Engineer: The target is a DUF7344 domain-containing protein from Halorubellus sp. JP-L1, possibly just one domain of it: MAVDLGESERYRLLADSTRRAVLTVLDDTAAPVALQSLARDAAAARYSSGDPPDEVVEQTTVALHHNHLPRLADAGLVEYDRDRKRVVDCSNEIAVL

The starting binder is a nanobody: EVQLVESGGGLVQAGGSLRLSCAASGSISSIDVMGWYRQAPGKQRVVVASIFSDGDTYYSNSVKGRFTISRDNAKNTVYLQMNSLKPEDTAVYYCWLRTSGNREYWGQGTQVTVSS

The two are predicted to dock like this:
Amino acid sequence: MAVDLGESERYRLLADSTRRAVLTVLDDTAAPVALQSLARDAAAARYSSGDPPDEVVEQTTVALHHNHLPRLADAGLVEYDRDRKRVVDCSNEIAVL
Amino acid sequence: EVQLVESGGGLVQAGGSLRLSCAASGSISSIDVMGWYRQAPGKQRVVVASIFSDGDTYYSNSVKGRFTISRDNAKNTVYLQMNSLKPEDTAVYYCWLRTSGNREYWGQGTQVTVSS
Repeated sequence: MAVDLGESERYRLLADSTRRAVLTVLDDTAAPVALQSLARDAAAARYSSGDPPDEVVEQTTVALHHNHLPRLADAGLVEYDRDRKRVVDCSNEIAVL
Repeated sequence: EVQLVESGGGLVQAGGSLRLSCAASGSISSIDVMGWYRQAPGKQRVVVASIFSDGDTYYSNSVKGRFTISRDNAKNTVYLQMNSLKPEDTAVYYCWLRTSGNREYWGQGTQVTVSS
């Protein structure tokens, strides 16, 4: 089923730098993908060295689990399994944001 | 190098069944997850089903209750039992896996055509 985001909701989804990073990673990664792997890749995307400190990865993991992935799921862009901590499906609309 | 070879596709009437197989060969480390994607004519590739190393499974909503994924770890093979097939299931079905080293591998695809 296609996602039909309004322009205001699209803007709000793209306003956060961590959320933009995770969307970029999901565009390049086949689902399913584990939360921890996604958090590491999203944190790395925000650091020029590509090797973020473990504390930054942990902070990113918490932010993805409690905020960003639920918000992306509410928007219909991902299917997030909270219990197993996996993104199990992604909308093809991620590529066009 | 890992190779994935799908088999079991074909032409079937609506309401029928098919079983797809996908064997992984080559230099294989631990396999984290295996699964199936499909691509219908003129559409993008979408997930169908996944099976994880702990035996946990995922199914897209369009196939829940009709398709069953399973794996044989000794043979590095994943299966997709497709029952109650509908014309909208017509697609090229791709086997896919990710290793514990975060490497992804894809098969060349097998055609499934469901006639009304």

How does it sit?

Analyst: Structures and outcomes here are all predicted, not measured. Numbering runs sequentially along each chain. The binder's V33, S50, F52 and W96 gather around target P32, while Y37, R98 and E104 hydrogen-bond to that loop's backbone. In CDR2, D54 and D56 face target arginines, and Y58 lies against target V88. Framework Q44 and V47 reach target N92 and D89.

Engineer: What does D56N do?

Analyst: Predicted binding is stronger, making this the reference. Binder residue 56 gives up salt bridges to target R84 and R86 but still rests against R84, and binder Y58 gains contact with target D89. A charge at 56 seems dispensable.

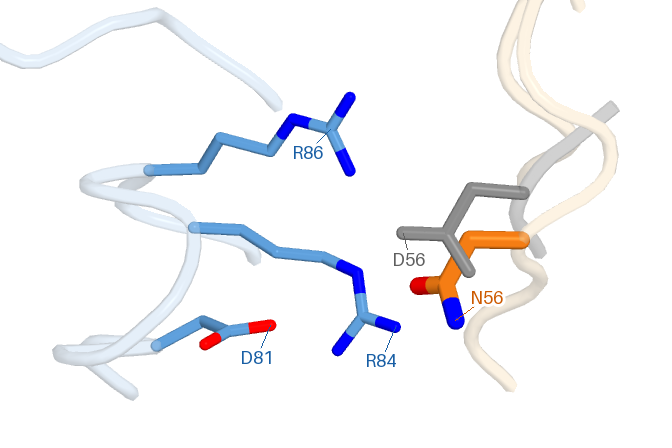
D56N near target D81, R84 and R86, with the old side chain gray, the new one orange and target residues blue. In every panel, a dashed line is a polar contact in that particular model; only those that persist from model to model count as bonds in the text.

Engineer: And Y58F?

Analyst: The calculation strongly disfavors it. In the reference, binder Y58 hydrogen-bonds to target E79 and D89. Phenylalanine keeps the ring without the hydroxyl, and no reliable pose emerges, suggesting that the polar tip matters.

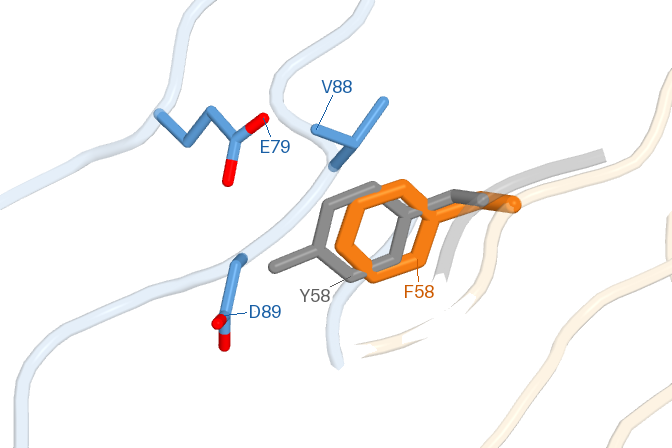
Y58F with target E79, V88 and D89.

Engineer: How about F52Q, also in CDR2?

Analyst: It ranks far lower. The binder's F52 ring lies against target P32 and R86; with glutamine, the placement becomes uncertain. A flexible amide probably cannot replace a flat face against proline and arginine.

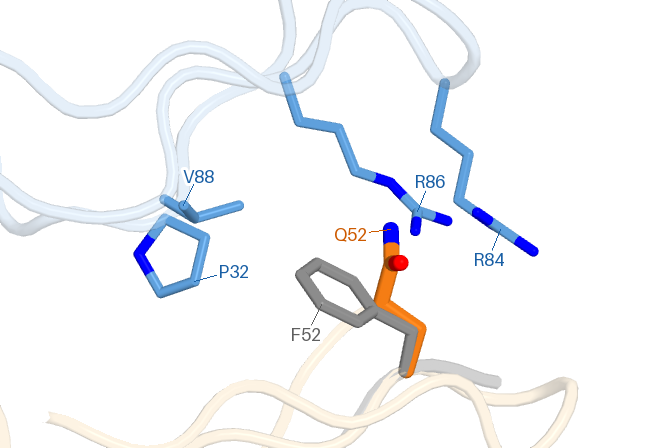
F52Q overlaid on the earlier pose, with target P32, R84, R86 and V88.

Engineer: What happens with Y58W and R98I together?

Analyst: Predicted binding is much weaker, with no dependable pose. The binder loses the Y58 hydroxyl and the CDR3 arginine that hydrogen-bonds to the backbone of target A30 and P32. Either loss could be responsible.

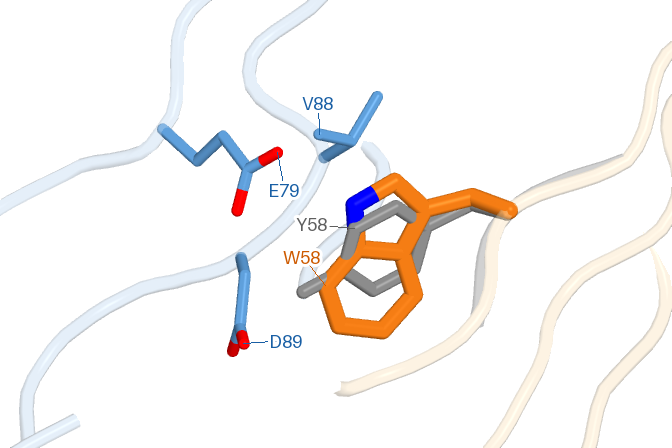
Y58W overlaid on the earlier pose, with target E79, V88 and D89.

Engineer: And N56I with E104V?

Analyst: The pair is computed to be favorable and joins the reference. Binder I56 still meets target R84, plausibly along its aliphatic stem. In CDR3, V104 only grazes target A30, losing the glutamate's backbone hydrogen bond. Binder Y58 switches its hydrogen bonds from target E79 and D89 to D81 and R86. Neither change can be credited separately.

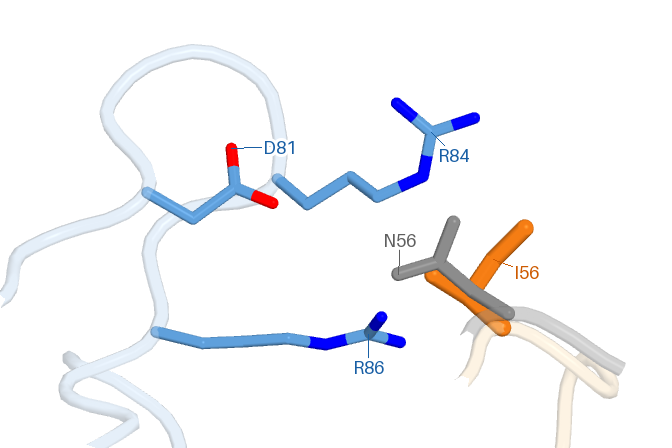
N56I with target D81, R84 and R86.

Engineer: What about Y58L plus V104F?

Analyst: That is expected to be a much weaker binder, and it finds no convincing position. Leucine cannot make the tyrosine's hydrogen bonds to target D81 and R86. Binder V104 has little contact to lose, though a bulky ring there might also interfere.

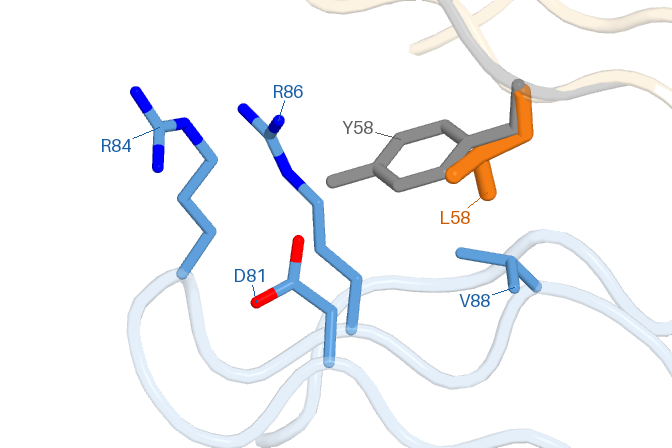
Y58L overlaid on the earlier pose, with target D81, R84, R86 and V88.

Engineer: How does D32S with D54N fare?

Analyst: It ranks far below the reference, without a trustworthy pose. Binder D32, in CDR1, only brushes target A34, whereas D54 forms a salt bridge with target R86. Losing that bridge is the likelier cause, but this step doesn't separate them.

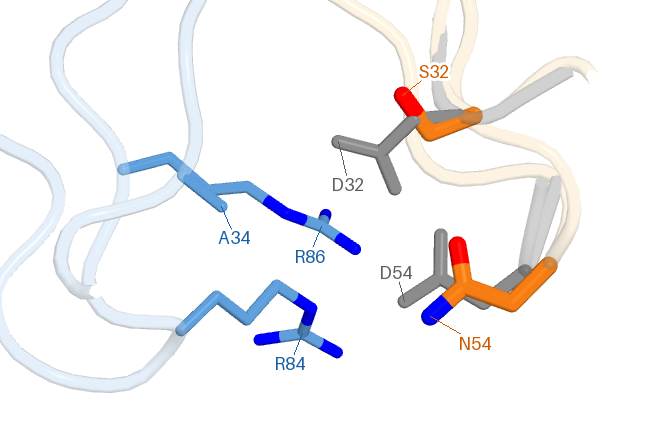
D32S and D54N overlaid on the earlier pose, with target A34, R84 and R86.

Engineer: And F52G with R98L?

Analyst: They are computed to be highly unfavorable, leaving the pose unresolved. Glycine removes the ring covering target P32, V33 and R86, while leucine cannot reproduce the arginine's hydrogen bonds. Both holds on the target's P32 loop go at once.

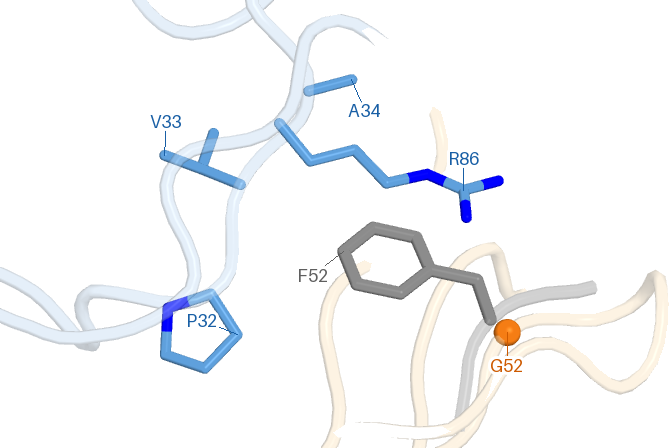
F52G overlaid on the earlier pose, with target P32, V33, A34 and R86.

Engineer: What comes of I56S and N102F?

Analyst: Predicted binding is far weaker, and no clear pose forms. Serine offers target R84 less surface. Binder N102, in CDR3, hydrogen-bonds to D41 and the S37 backbone in a target helix, which a phenyl ring cannot do. Either change may contribute.

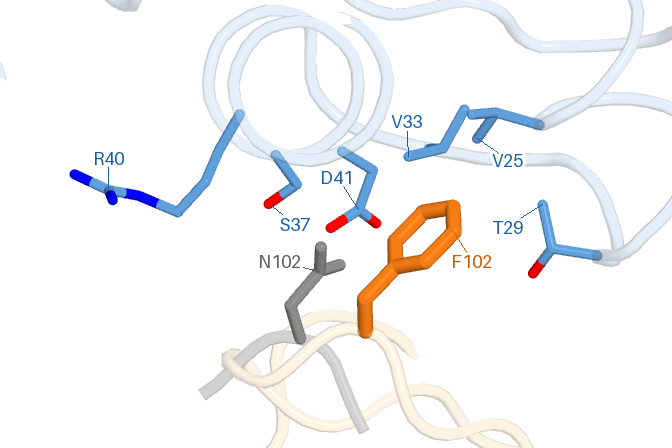
N102F with target T29, V33, S37, R40 and D41.

Engineer: What about two tryptophans, D54W and I56W?

Analyst: The calculation heavily disfavors them and gives no credible placement. The salt-bridge partner of target R86 is gone, and two large rings may crowd the space beside target R84.

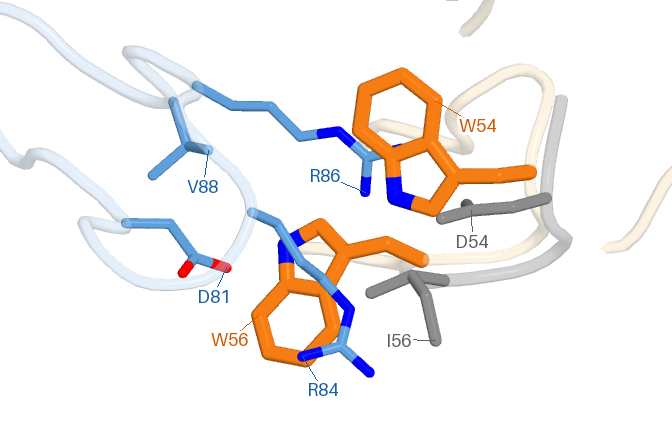
D54W and I56W overlaid on the earlier pose, with target D81, R84, R86 and V88.

Engineer: And F52Y with R98H?

Analyst: This pair ranks much lower, with its pose in doubt. Tyrosine keeps a ring but adds a hydroxyl, and histidine probably lacks the arginine's reach to the backbone of target A30 and P32. Tyrosine alone cannot be judged from this.

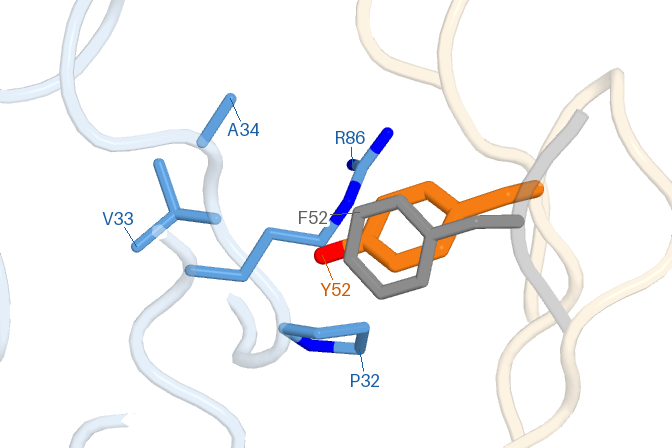
F52Y with target P32, V33, A34 and R86.

Engineer: What does D54Y do by itself?

Analyst: It is expected to bind far more weakly, and no reliable arrangement appears. This step isolates binder position 54, supporting the inference that target R86 needs a compact, negatively charged partner there.

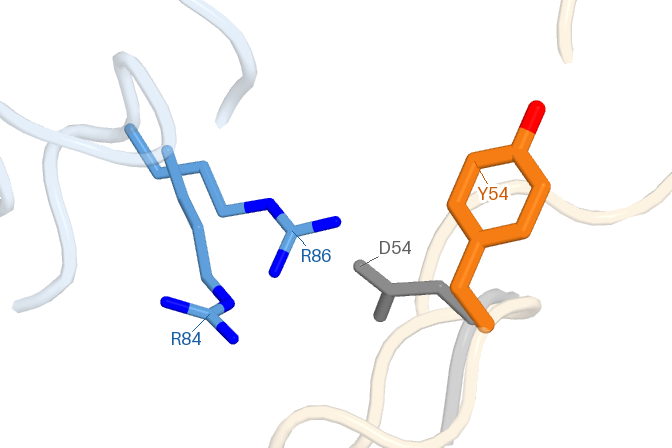
D54Y overlaid on the earlier pose, with target R84 and R86.

Engineer: How about F52W with W96I?

Analyst: The calculation favors them, and both enter the reference. Binder W52 keeps the contacts with target P32, V33 and R86 and extends to A34. The smaller I96, in CDR3, leaves target A30 but stays on P32. Binder R98 adds a hydrogen bond to the target's T29 backbone.

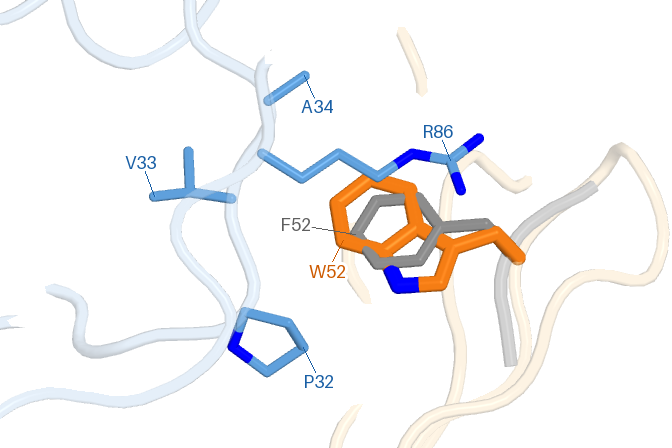
F52W with target P32, V33, A34 and R86.

Engineer: And W52F, keeping I96?

Analyst: Predicted binding is much weaker. Phenylalanine touches the same target residues, but binder Y58 loses its hydrogen bond to target R86, and I96 leaves target P32. So tryptophan matters alongside I96, perhaps because its larger ring seats the neighboring side chains better.

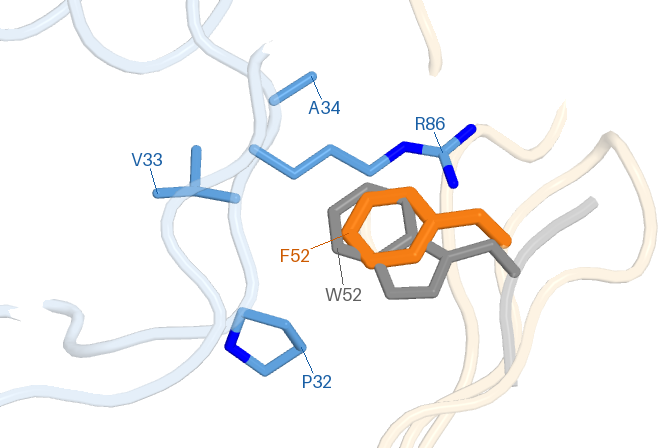
W52F with target P32, V33, A34 and R86.

Engineer: What happens with V33L and Y58I?

Analyst: They rank far lower, and the binder docks differently. Its CDR1 residue 33 leaves target P32 and just skims target V96 and L97. Residue 58 abandons target D81, R86 and V88 for R20, A21 and T24. Losing the tyrosine may release the original pose, though leucine could contribute.

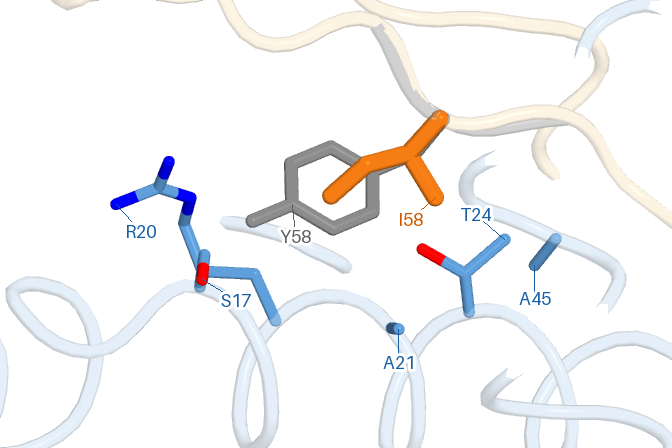
Y58I, with the old binder overlaid on the new pose, near target R20, A21 and T24.

Engineer: And W52F together with V104E?

Analyst: The combination is computed to be very unfavorable, with no settled pose. Binder V104 hardly touches target T29, so the contacts say little about glutamate. Restoring it does not make up for the smaller ring at 52.

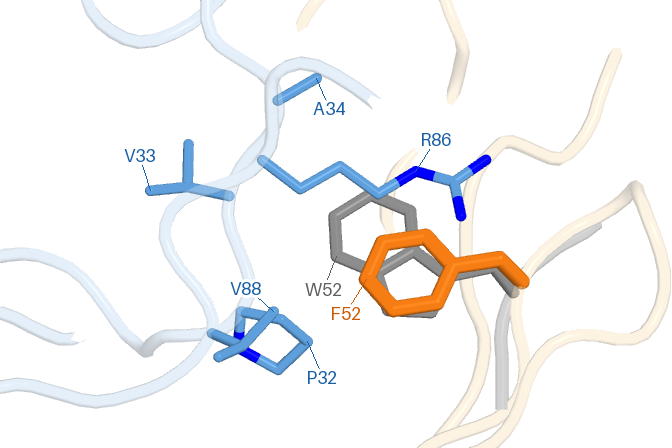
W52F with target P32, V33, A34, R86 and V88.

Engineer: Which design is best overall?

Analyst: The one carrying F52W, D56I, W96I and E104V. It ranks far above the start, with a confidently predicted interface: EVQLVESGGGLVQAGGSLRLSCAASGSISSIDVMGWYRQAPGKQRVVVASIWSDGITYYSNSVKGRFTISRDNAKNTVYLQMNSLKPEDTAVYYCILRTSGNRVYWGQGTQVTVSS

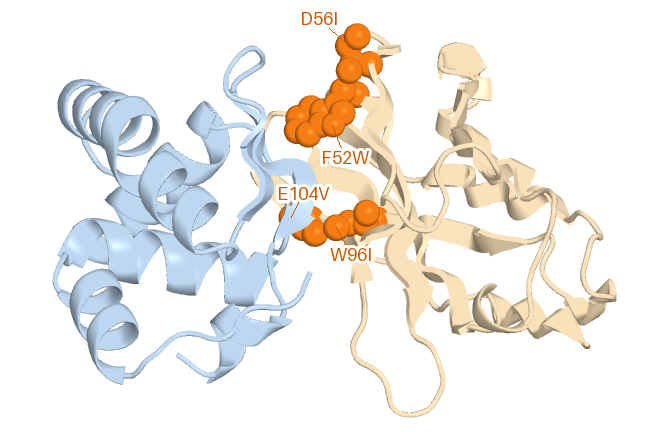
The final complex, with the target pale blue, the binder pale orange and side chains that differ from the start as orange spheres.

Engineer: What does this target want from a binder?

Analyst: The predictions favor holding both its P32 loop and its R86 strand. On the binder, that means an aromatic ring at 52 spanning the two, specifically tryptophan when 96 is isoleucine. It also means aspartate at 54 for target R86, and tyrosine at 58 to hydrogen-bond with target D81 and R86.

Binder R98, gripping the loop backbone, and N102, reaching the helix, look worth keeping, although neither is changed alone. Position 56 does well uncharged, and 104 accepts valine despite little contact. Avoid a small or flexible polar residue at 52, loss of the acid at 54, and replacement of Y58, even by another aromatic.